# Antibody Fv variants against a bacterial receiver domain

Target, a cyclic-phosphate processing Receiver domain-containing protein: MKIFLDDERVPPKDWTLVRWPNEAIELLKTEKVSIISLDHDLGNDEKGTGYDVILWIEEAVATTNYDPPQILVHSANTSARQKMQAGILNINRLLKLRA

Starting Fv: VH: QVQLQESGPGLVKPSETLSLTCTVSGGSISSSSYDWGWIRQPPGKGLEWIGSINHGGSTLYNPSLKSRVTISVDTSKNQFSLKMNSMTAADTAVYYCARLALEYRGGRRGKGINYFDYWGQGTLVTVSS VL: QSALTQPPSVSGAPGQRVAISCTGSSANIGFGMPVHWYQQLPRTAPKLLIYGSNKRPSGVPDRFSGSQSGTSASLVITGLQPEDEADYFCQSEDVKINGDVFGTGTKVTVL

Predicted complex (target, then binder):
Amino acid sequence: MKIFLDDERVPPKDWTLVRWPNEAIELLKTEKVSIISLDHDLGNDEKGTGYDVILWIEEAVATTNYDPPQILVHSANTSARQKMQAGILNINRLLKLRA
Amino acid sequence: QVQLQESGPGLVKPSETLSLTCTVSGGSISSSSYDWGWIRQPPGKGLEWIGSINHGGSTLYNPSLKSRVTISVDTSKNQFSLKMNSMTAADTAVYYCARLALEYRGGRRGKGINYFDYWGQGTLVTVSS
Amino acid sequence: QSALTQPPSVSGAPGQRVAISCTGSSANIGFGMPVHWYQQLPRTAPKLLIYGSNKRPSGVPDRFSGSQSGTSASLVITGLQPEDEADYFCQSEDVKINGDVFGTGTKVTVL
């Protein structure tokens, strides 16, 4: 399953559109997601951002044997892209340490 | 009208650090509507994106160059800069600075598409002993 | 490093139609990322020609048009003029590198 987290864009062909971080996280818990692409700004700060998904994955990898999907970022927000990319690198570091 | 101008040395010795500055005029580098980028073109070849920076100093880098590139911004001088370490003959190129414009989708900043709407004239950097 | 693939050259007589392909991957054009085009006249900097896959900035003649489908994009020049002799580059965003990628470039020759 391929997941596209966004509030405005049309997803790529054969990708499943997801609107909010909690919805993405529920699908990630199934461990059937092979790849996820994250926007950051989703239009309502009280419902979170794409960065919340990265934080959830980081926690799952740090505290369990969770096997994360490939993680991509498609936000045009440069500050968010830099922050999210750093989070992805830290997830990869945690995976290496776990082995 | 916004104008960009590269400045820096045209000759760099192997293993040394390239340092270039882009001076922006006719517009403000402090604007949140634009990012600022460095692109290079080896003689007779295509364009390669080096990296980009926003007004607050957040950067993105081409992964193939990231280990040796630093881009910075100086809003008080309306300038942004490129440093590239460990230069080799393969780094001989024309170096361009350019403004990265965002086209908004749905009226939200950060939802747009990124294209380079204004370019500097370019500066040739030769890496030779 | 590789980016978007373009033919090295195309040619046409004045008044004719030429097309330049730009082929990417599922991480850029095939991911739905828009494609931009730049014209580089001899010994000059690139200049924006098409943005958002099919939009022309002010001052660009309507004989230039762009399109995008699947993993590819195309720039079309109708009514080819001698001043169109230049190098043309496509550009898109790539979600795997988290950055920008350019095409390999196409030289247009007017015969």

The site spanned the target's strands around Phe4, Ser37 and Leu72, the loops bearing Asp7 to Trp15 and His74 to Asn77, and helical residues from Thr78 to Gln85. Initially, heavy Asp35, Asn54 and Ser58 hydrogen-bonded to Thr78 or Ser79, and heavy Lys111 paired with Asp7 and Asp39. Light Phe31 lay against Phe4, Pro12, Trp15 and Ser37, while light Glu93 and Asn98 engaged Arg81.

All structures and binding outcomes were computed, and none was tested experimentally. Fv residues are marked heavy or light and numbered sequentially along each chain; unmarked residues are the target's. Each variant was built on, and compared with, the best design so far, termed the template.

## Heavy CDR2 and the light-chain loops

The variant with heavy N54W + S58Q was predicted to underperform the template. Both original side chains had hydrogen-bonded to Ser79, and the variant could not be placed reliably. The larger residues may have crowded the helix, although their effects were not separated.

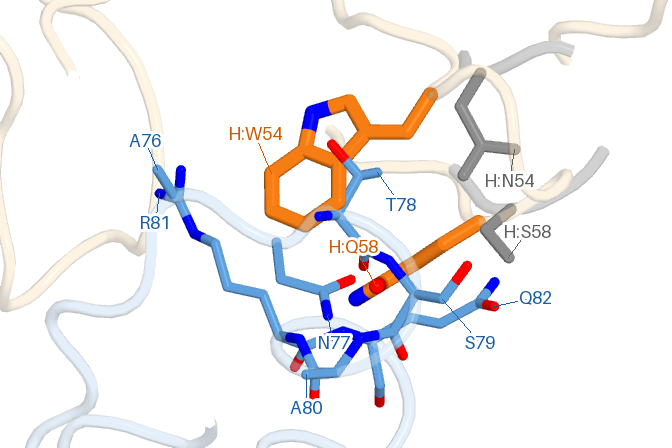
Heavy N54W + S58Q near Thr78, Ser79 and Gln82, overlaid on the earlier pose, with old side chains gray, new ones orange and target residues blue. Only one of the repeated predictions is pictured each time, with dashes for its possible hydrogen bonds; only those that persist from model to model count as bonds in the text.

When heavy R105H + light F31L was modeled, the complex was destabilized. Heavy Arg105 had only grazed Glu8, whereas light Phe31 had covered a largely hydrophobic patch. No dependable pose emerged, but leucine plausibly filled that patch less well than a flat ring.

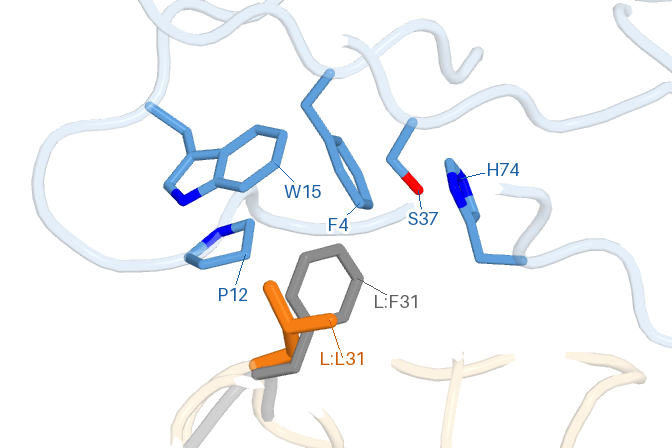
Light F31L beside Phe4, Pro12, Trp15 and Ser37, overlaid on the earlier pose.

For light V95I, binding was expected to fall. The valine had sat at the edge of contact with Leu72, Val73 and His74. The variant's orientation was uncertain, so a lack of room for the extra carbon remained conjecture.

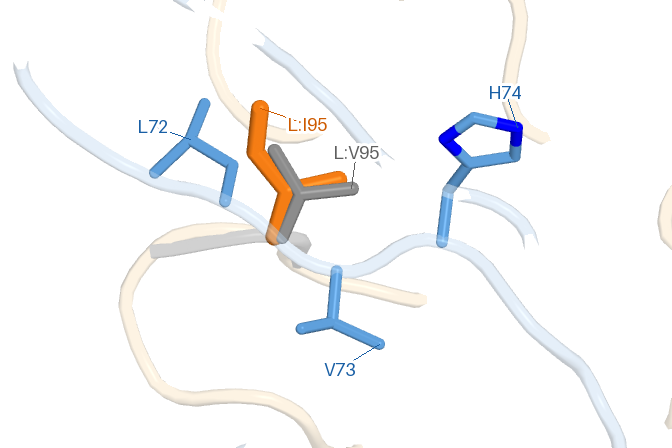
Light V95I beside Leu72, Val73 and His74, overlaid on the earlier pose.

It appeared that light G32I + G99A left predicted affinity higher, and this variant became the template. Light Ile32 rested on Pro11 and Pro12, nonpolar rings that the glycine had not engaged, while light Ala99 stayed marginal to Arg81. Heavy Asp35 tightened on Thr78 and heavy Leu102 met Asn77, although the hydrogen bonds to Ser79 and heavy Leu60's packing on Thr78 disappeared. Covering the prolines was a plausible benefit, but neither substitution was tested alone.

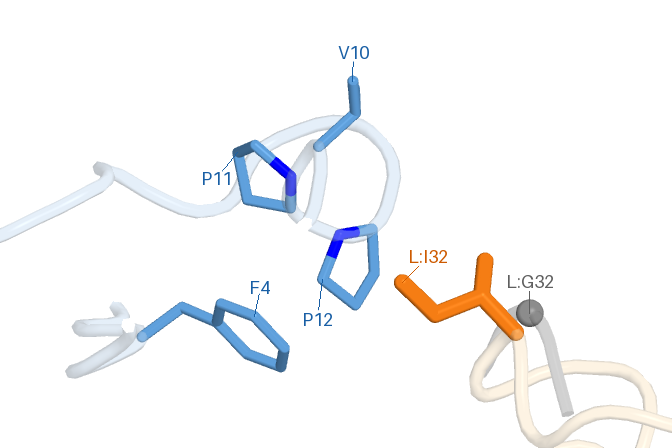
Light G32I with Phe4, Val10, Pro11 and Pro12.

The affinity prediction for light E93Q was an improvement over the template, and the substitution was carried forward. Glutamine gave up the salt bridge to Arg81 but still packed against it, adding a hydrogen bond to the Ser75 backbone. Heavy Lys111 lost its pairing with Asp39. An amide, which can donate hydrogen bonds, apparently suited this position better than a carboxylate.

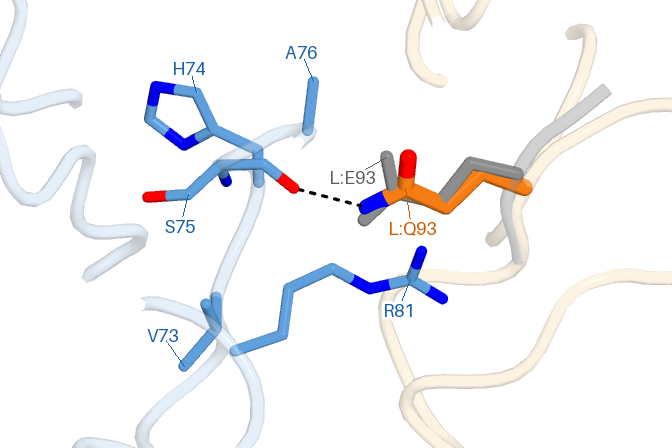
Light E93Q with His74, Ser75, Ala76 and Arg81.

The variant with heavy S58N + light F31T was predicted to bind far more weakly than the template. Heavy Asn58 stayed against Ser79 and bonded to Gln82, but light Thr31 merely brushed Phe4 and Pro12. Heavy Asp35 and Leu102 also lost their packing. Removal of the aromatic ring was the likelier cause, and restoring the heavy Lys111 salt bridge to Asp39 did not compensate.

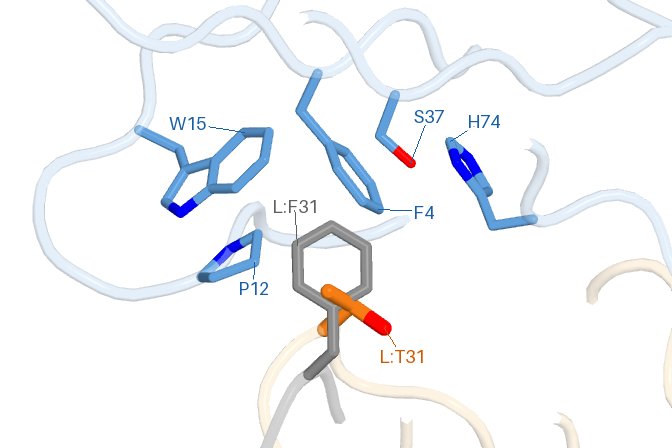
Light F31T with Phe4, Pro12, Trp15 and Ser37.

Modeling heavy L102I + light V95R strongly destabilized the complex. In the template, heavy Leu102 had packed against Asn77, and light Val95 against Val73 and His74. The variant had no credible placement. A long, charged arginine probably fitted the valine's niche poorly, though altered branching at heavy 102 could have contributed.

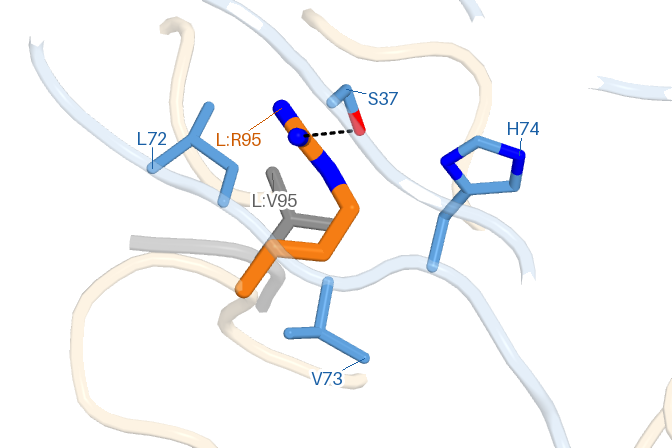
Light V95R with Ser37, Leu72, Val73 and His74.

## The heavy-chain rim

For heavy N54D + R105H, binding was expected to rise, and both substitutions entered the template. Heavy Asp54, like the asparagine, only skimmed Thr78 and Ser79, and neither residue at heavy 105 held a steady contact. The contacts therefore did not explain the gain. Tolerance of heavy His105 here did suggest that light F31L had caused the earlier pair's decline.

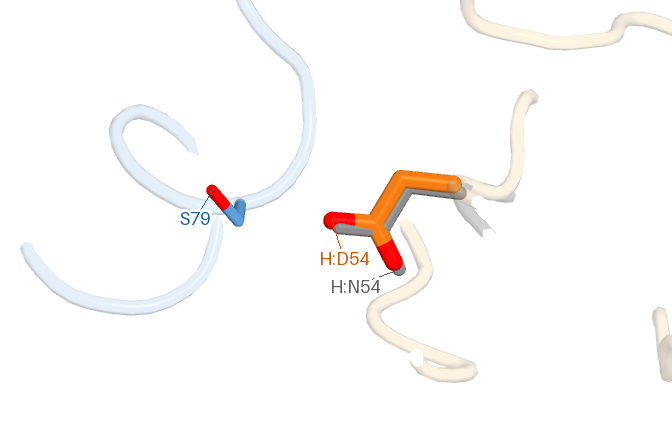
Heavy N54D near Ser79.

Heavy T59N + light D100Q appeared to leave predicted affinity much lower. Heavy Asn59 formed hydrogen bonds to Gln82, which the threonine had scarcely reached, but light Gln100 lost the aspartate's salt bridge to Arg81. Heavy Asp35 loosened on Thr78, and heavy Leu102 left Asn77. With light 93 already neutral, Arg81 may have depended on this acidic partner.

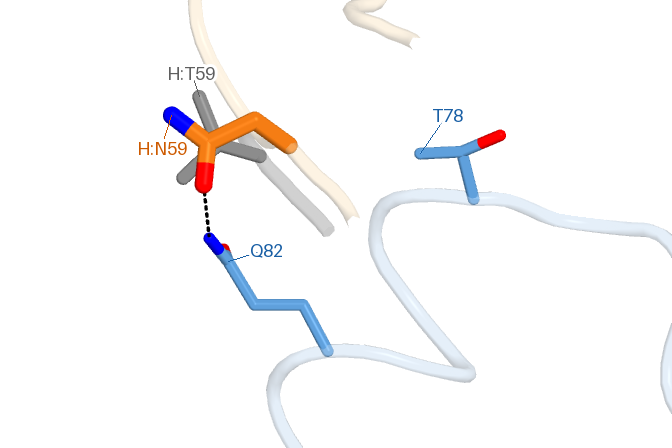
Heavy T59N with Thr78 and Gln82.

The prediction for heavy S33N showed no real departure from the template, which was retained. Neither residue engaged the target steadily. The salt bridge from heavy Lys111 to Asp7 disappeared, suggesting that it contributed little.

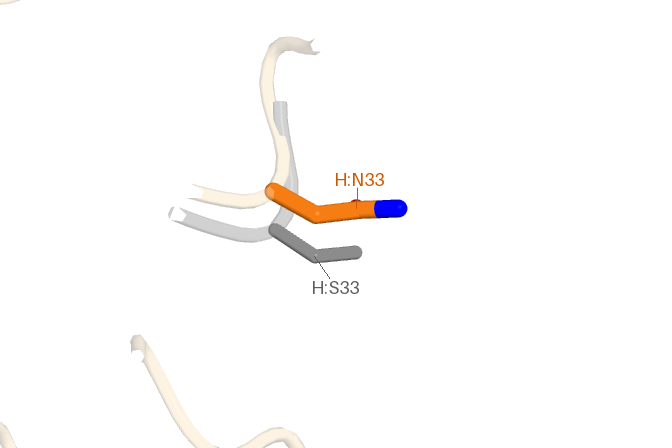
Heavy S33N, with no target residue close enough to be drawn.

The variant with heavy S33N + Y115F was predicted to roughly match the template and was not adopted. Both positions lacked stable target contacts before and after. Heavy Arg108 gained a salt bridge to Glu8 without evident benefit.

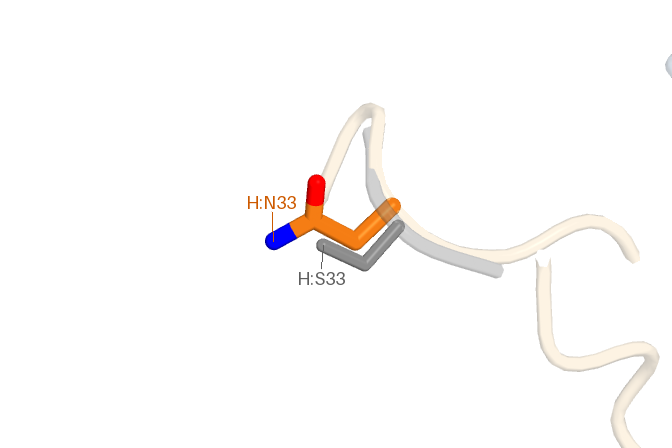
Heavy S33N in the double variant, with no target residue within drawing range.

When heavy S58G was modeled, the complex lost stability. Serine had packed against Ser79, whereas glycine made only glancing contact with Thr78 and Gln82. New hydrogen bonds from heavy Asp54 to Ser79 and the heavy Thr59 backbone to Gln82 did not offset this. Lost packing or greater loop flexibility could have been responsible.

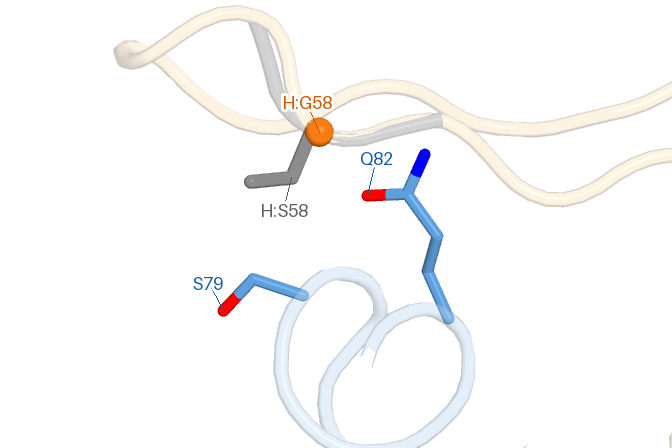
Heavy S58G with Ser79 and Gln82.

## Around the Thr78 to Gln85 helix

For heavy D35N + G112D, binding was expected to fall sharply. Heavy Asn35 kept the hydrogen bonds to Thr78 but not the packing, and heavy Leu102 lost Asn77. Heavy Asp112 formed a salt bridge with Arg9, which the glycine had hardly contacted. Aspartate may have suited heavy 35 better because helix amino termini favor negative charge, or replacing the glycine may have strained CDR3.

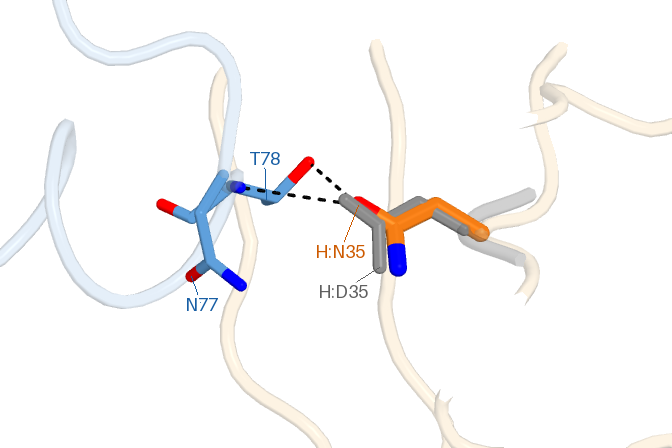
Heavy D35N with Asn77 and Thr78.

Heavy I53F + L60F seemed to leave predicted affinity far lower. Heavy Phe53 lost the isoleucine's faint contact with Thr78, and heavy Phe60 lay on Ser79 and Gln82 instead of Arg81. Heavy Asp54 reached Ser79 and Lys83, but heavy Asp35 lost both its bonds and its packing to Thr78. The bulky rings probably shifted the helix away from that anchor.

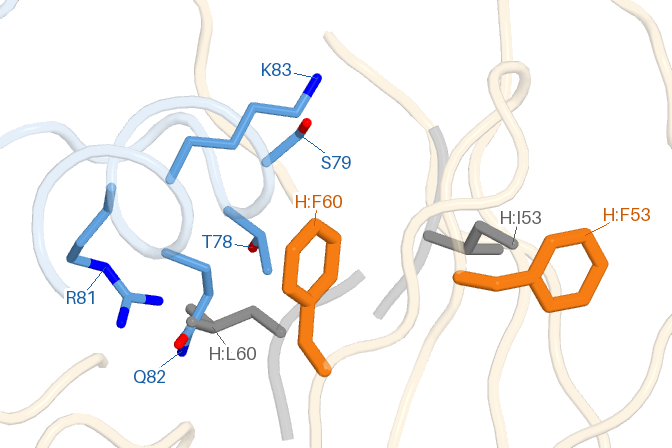
Heavy I53F + L60F with Thr78, Ser79, Arg81, Gln82 and Lys83.

The affinity prediction for heavy G56S was essentially that of the template, which stayed in place. Neither residue made lasting contact with the target. Heavy His105 and Arg108 both engaged Glu8, to no apparent advantage.

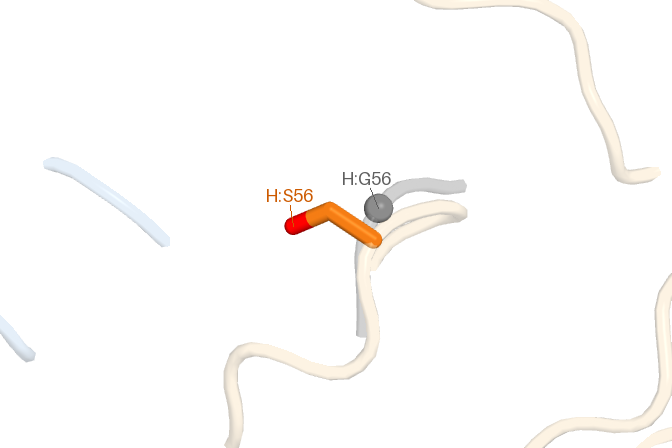
Heavy G56S, with no target residue near enough to be shown.

The variant with heavy S58K was predicted to bind about as well as the template and was not carried forward. Lysine packed against Ser79 as serine had. Together with the glycine result, this suggested that the position benefited from a side chain but tolerated a long one.

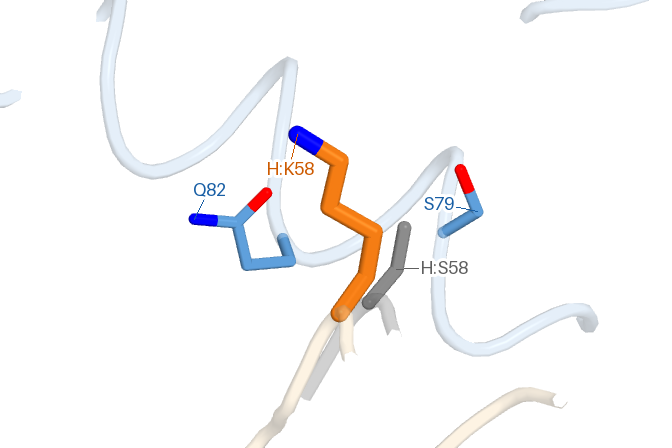
Heavy S58K with Ser79 and Gln82.

When light I32S + N98H was modeled, the complex was destabilized. Light Ser32 kept contact with Pro12 but lost Pro11. Light His98 rested against Gln85, without the asparagine's hydrogen bonds to Gln85 and to the Arg81 side chain and backbone. Either loss could have accounted for the decline.

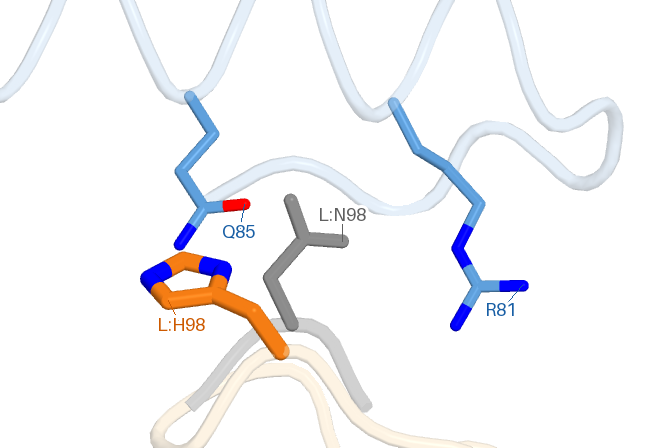
Light N98H with Arg81 and Gln85.

## The complete interface

The best design carried heavy N54D + R105H and light G32I + E93Q + G99A. It was predicted to bind far better than the starting Fv, with a confidently modeled interface.

Final Fv: VH: QVQLQESGPGLVKPSETLSLTCTVSGGSISSSSYDWGWIRQPPGKGLEWIGSIDHGGSTLYNPSLKSRVTISVDTSKNQFSLKMNSMTAADTAVYYCARLALEYHGGRRGKGINYFDYWGQGTLVTVSS VL: QSALTQPPSVSGAPGQRVAISCTGSSANIGFIMPVHWYQQLPRTAPKLLIYGSNKRPSGVPDRFSGSQSGTSASLVITGLQPEDEADYFCQSQDVKINADVFGTGTKVTVL

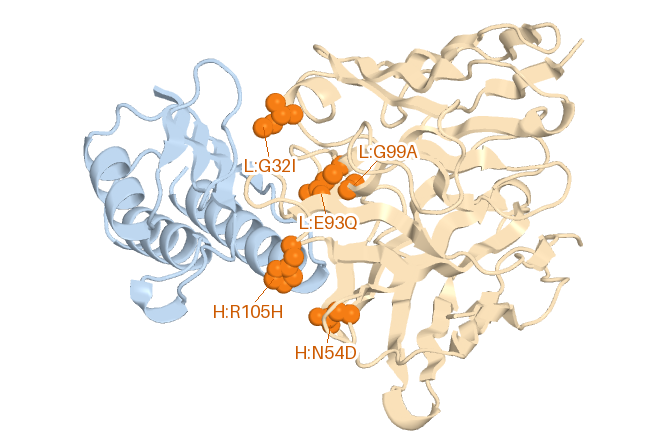
The final complex, with the target pale blue, the Fv pale orange and side chains differing from the start as orange spheres.

The predictions favored nonpolar cover from the light chain: an aromatic ring at light 31 over Phe4, Pro12 and Trp15, isoleucine at light 32 on the prolines, and compact valine at light 95 against Leu72 to His74. Around Arg81, they favored glutamine at light 93 bonding to the Ser75 backbone, asparagine at light 98 and aspartate at light 100. On the heavy chain, they favored Asp35 seated on Thr78, Leu102 against Asn77 and a side chain at position 58 against Ser79. Heavy Asp54 and His105 were favored together for unclear reasons.

Because many substitutions were paired, most individual preferences remained inferences. The models argued against smaller residues at light 31 or 32, larger ones at light 95, glycine at heavy 58 and added aromatic bulk in heavy CDR2. New salt bridges to Glu8, Arg9 or Lys83 came with no predicted gain, and none compensated for a loosened hold on Thr78.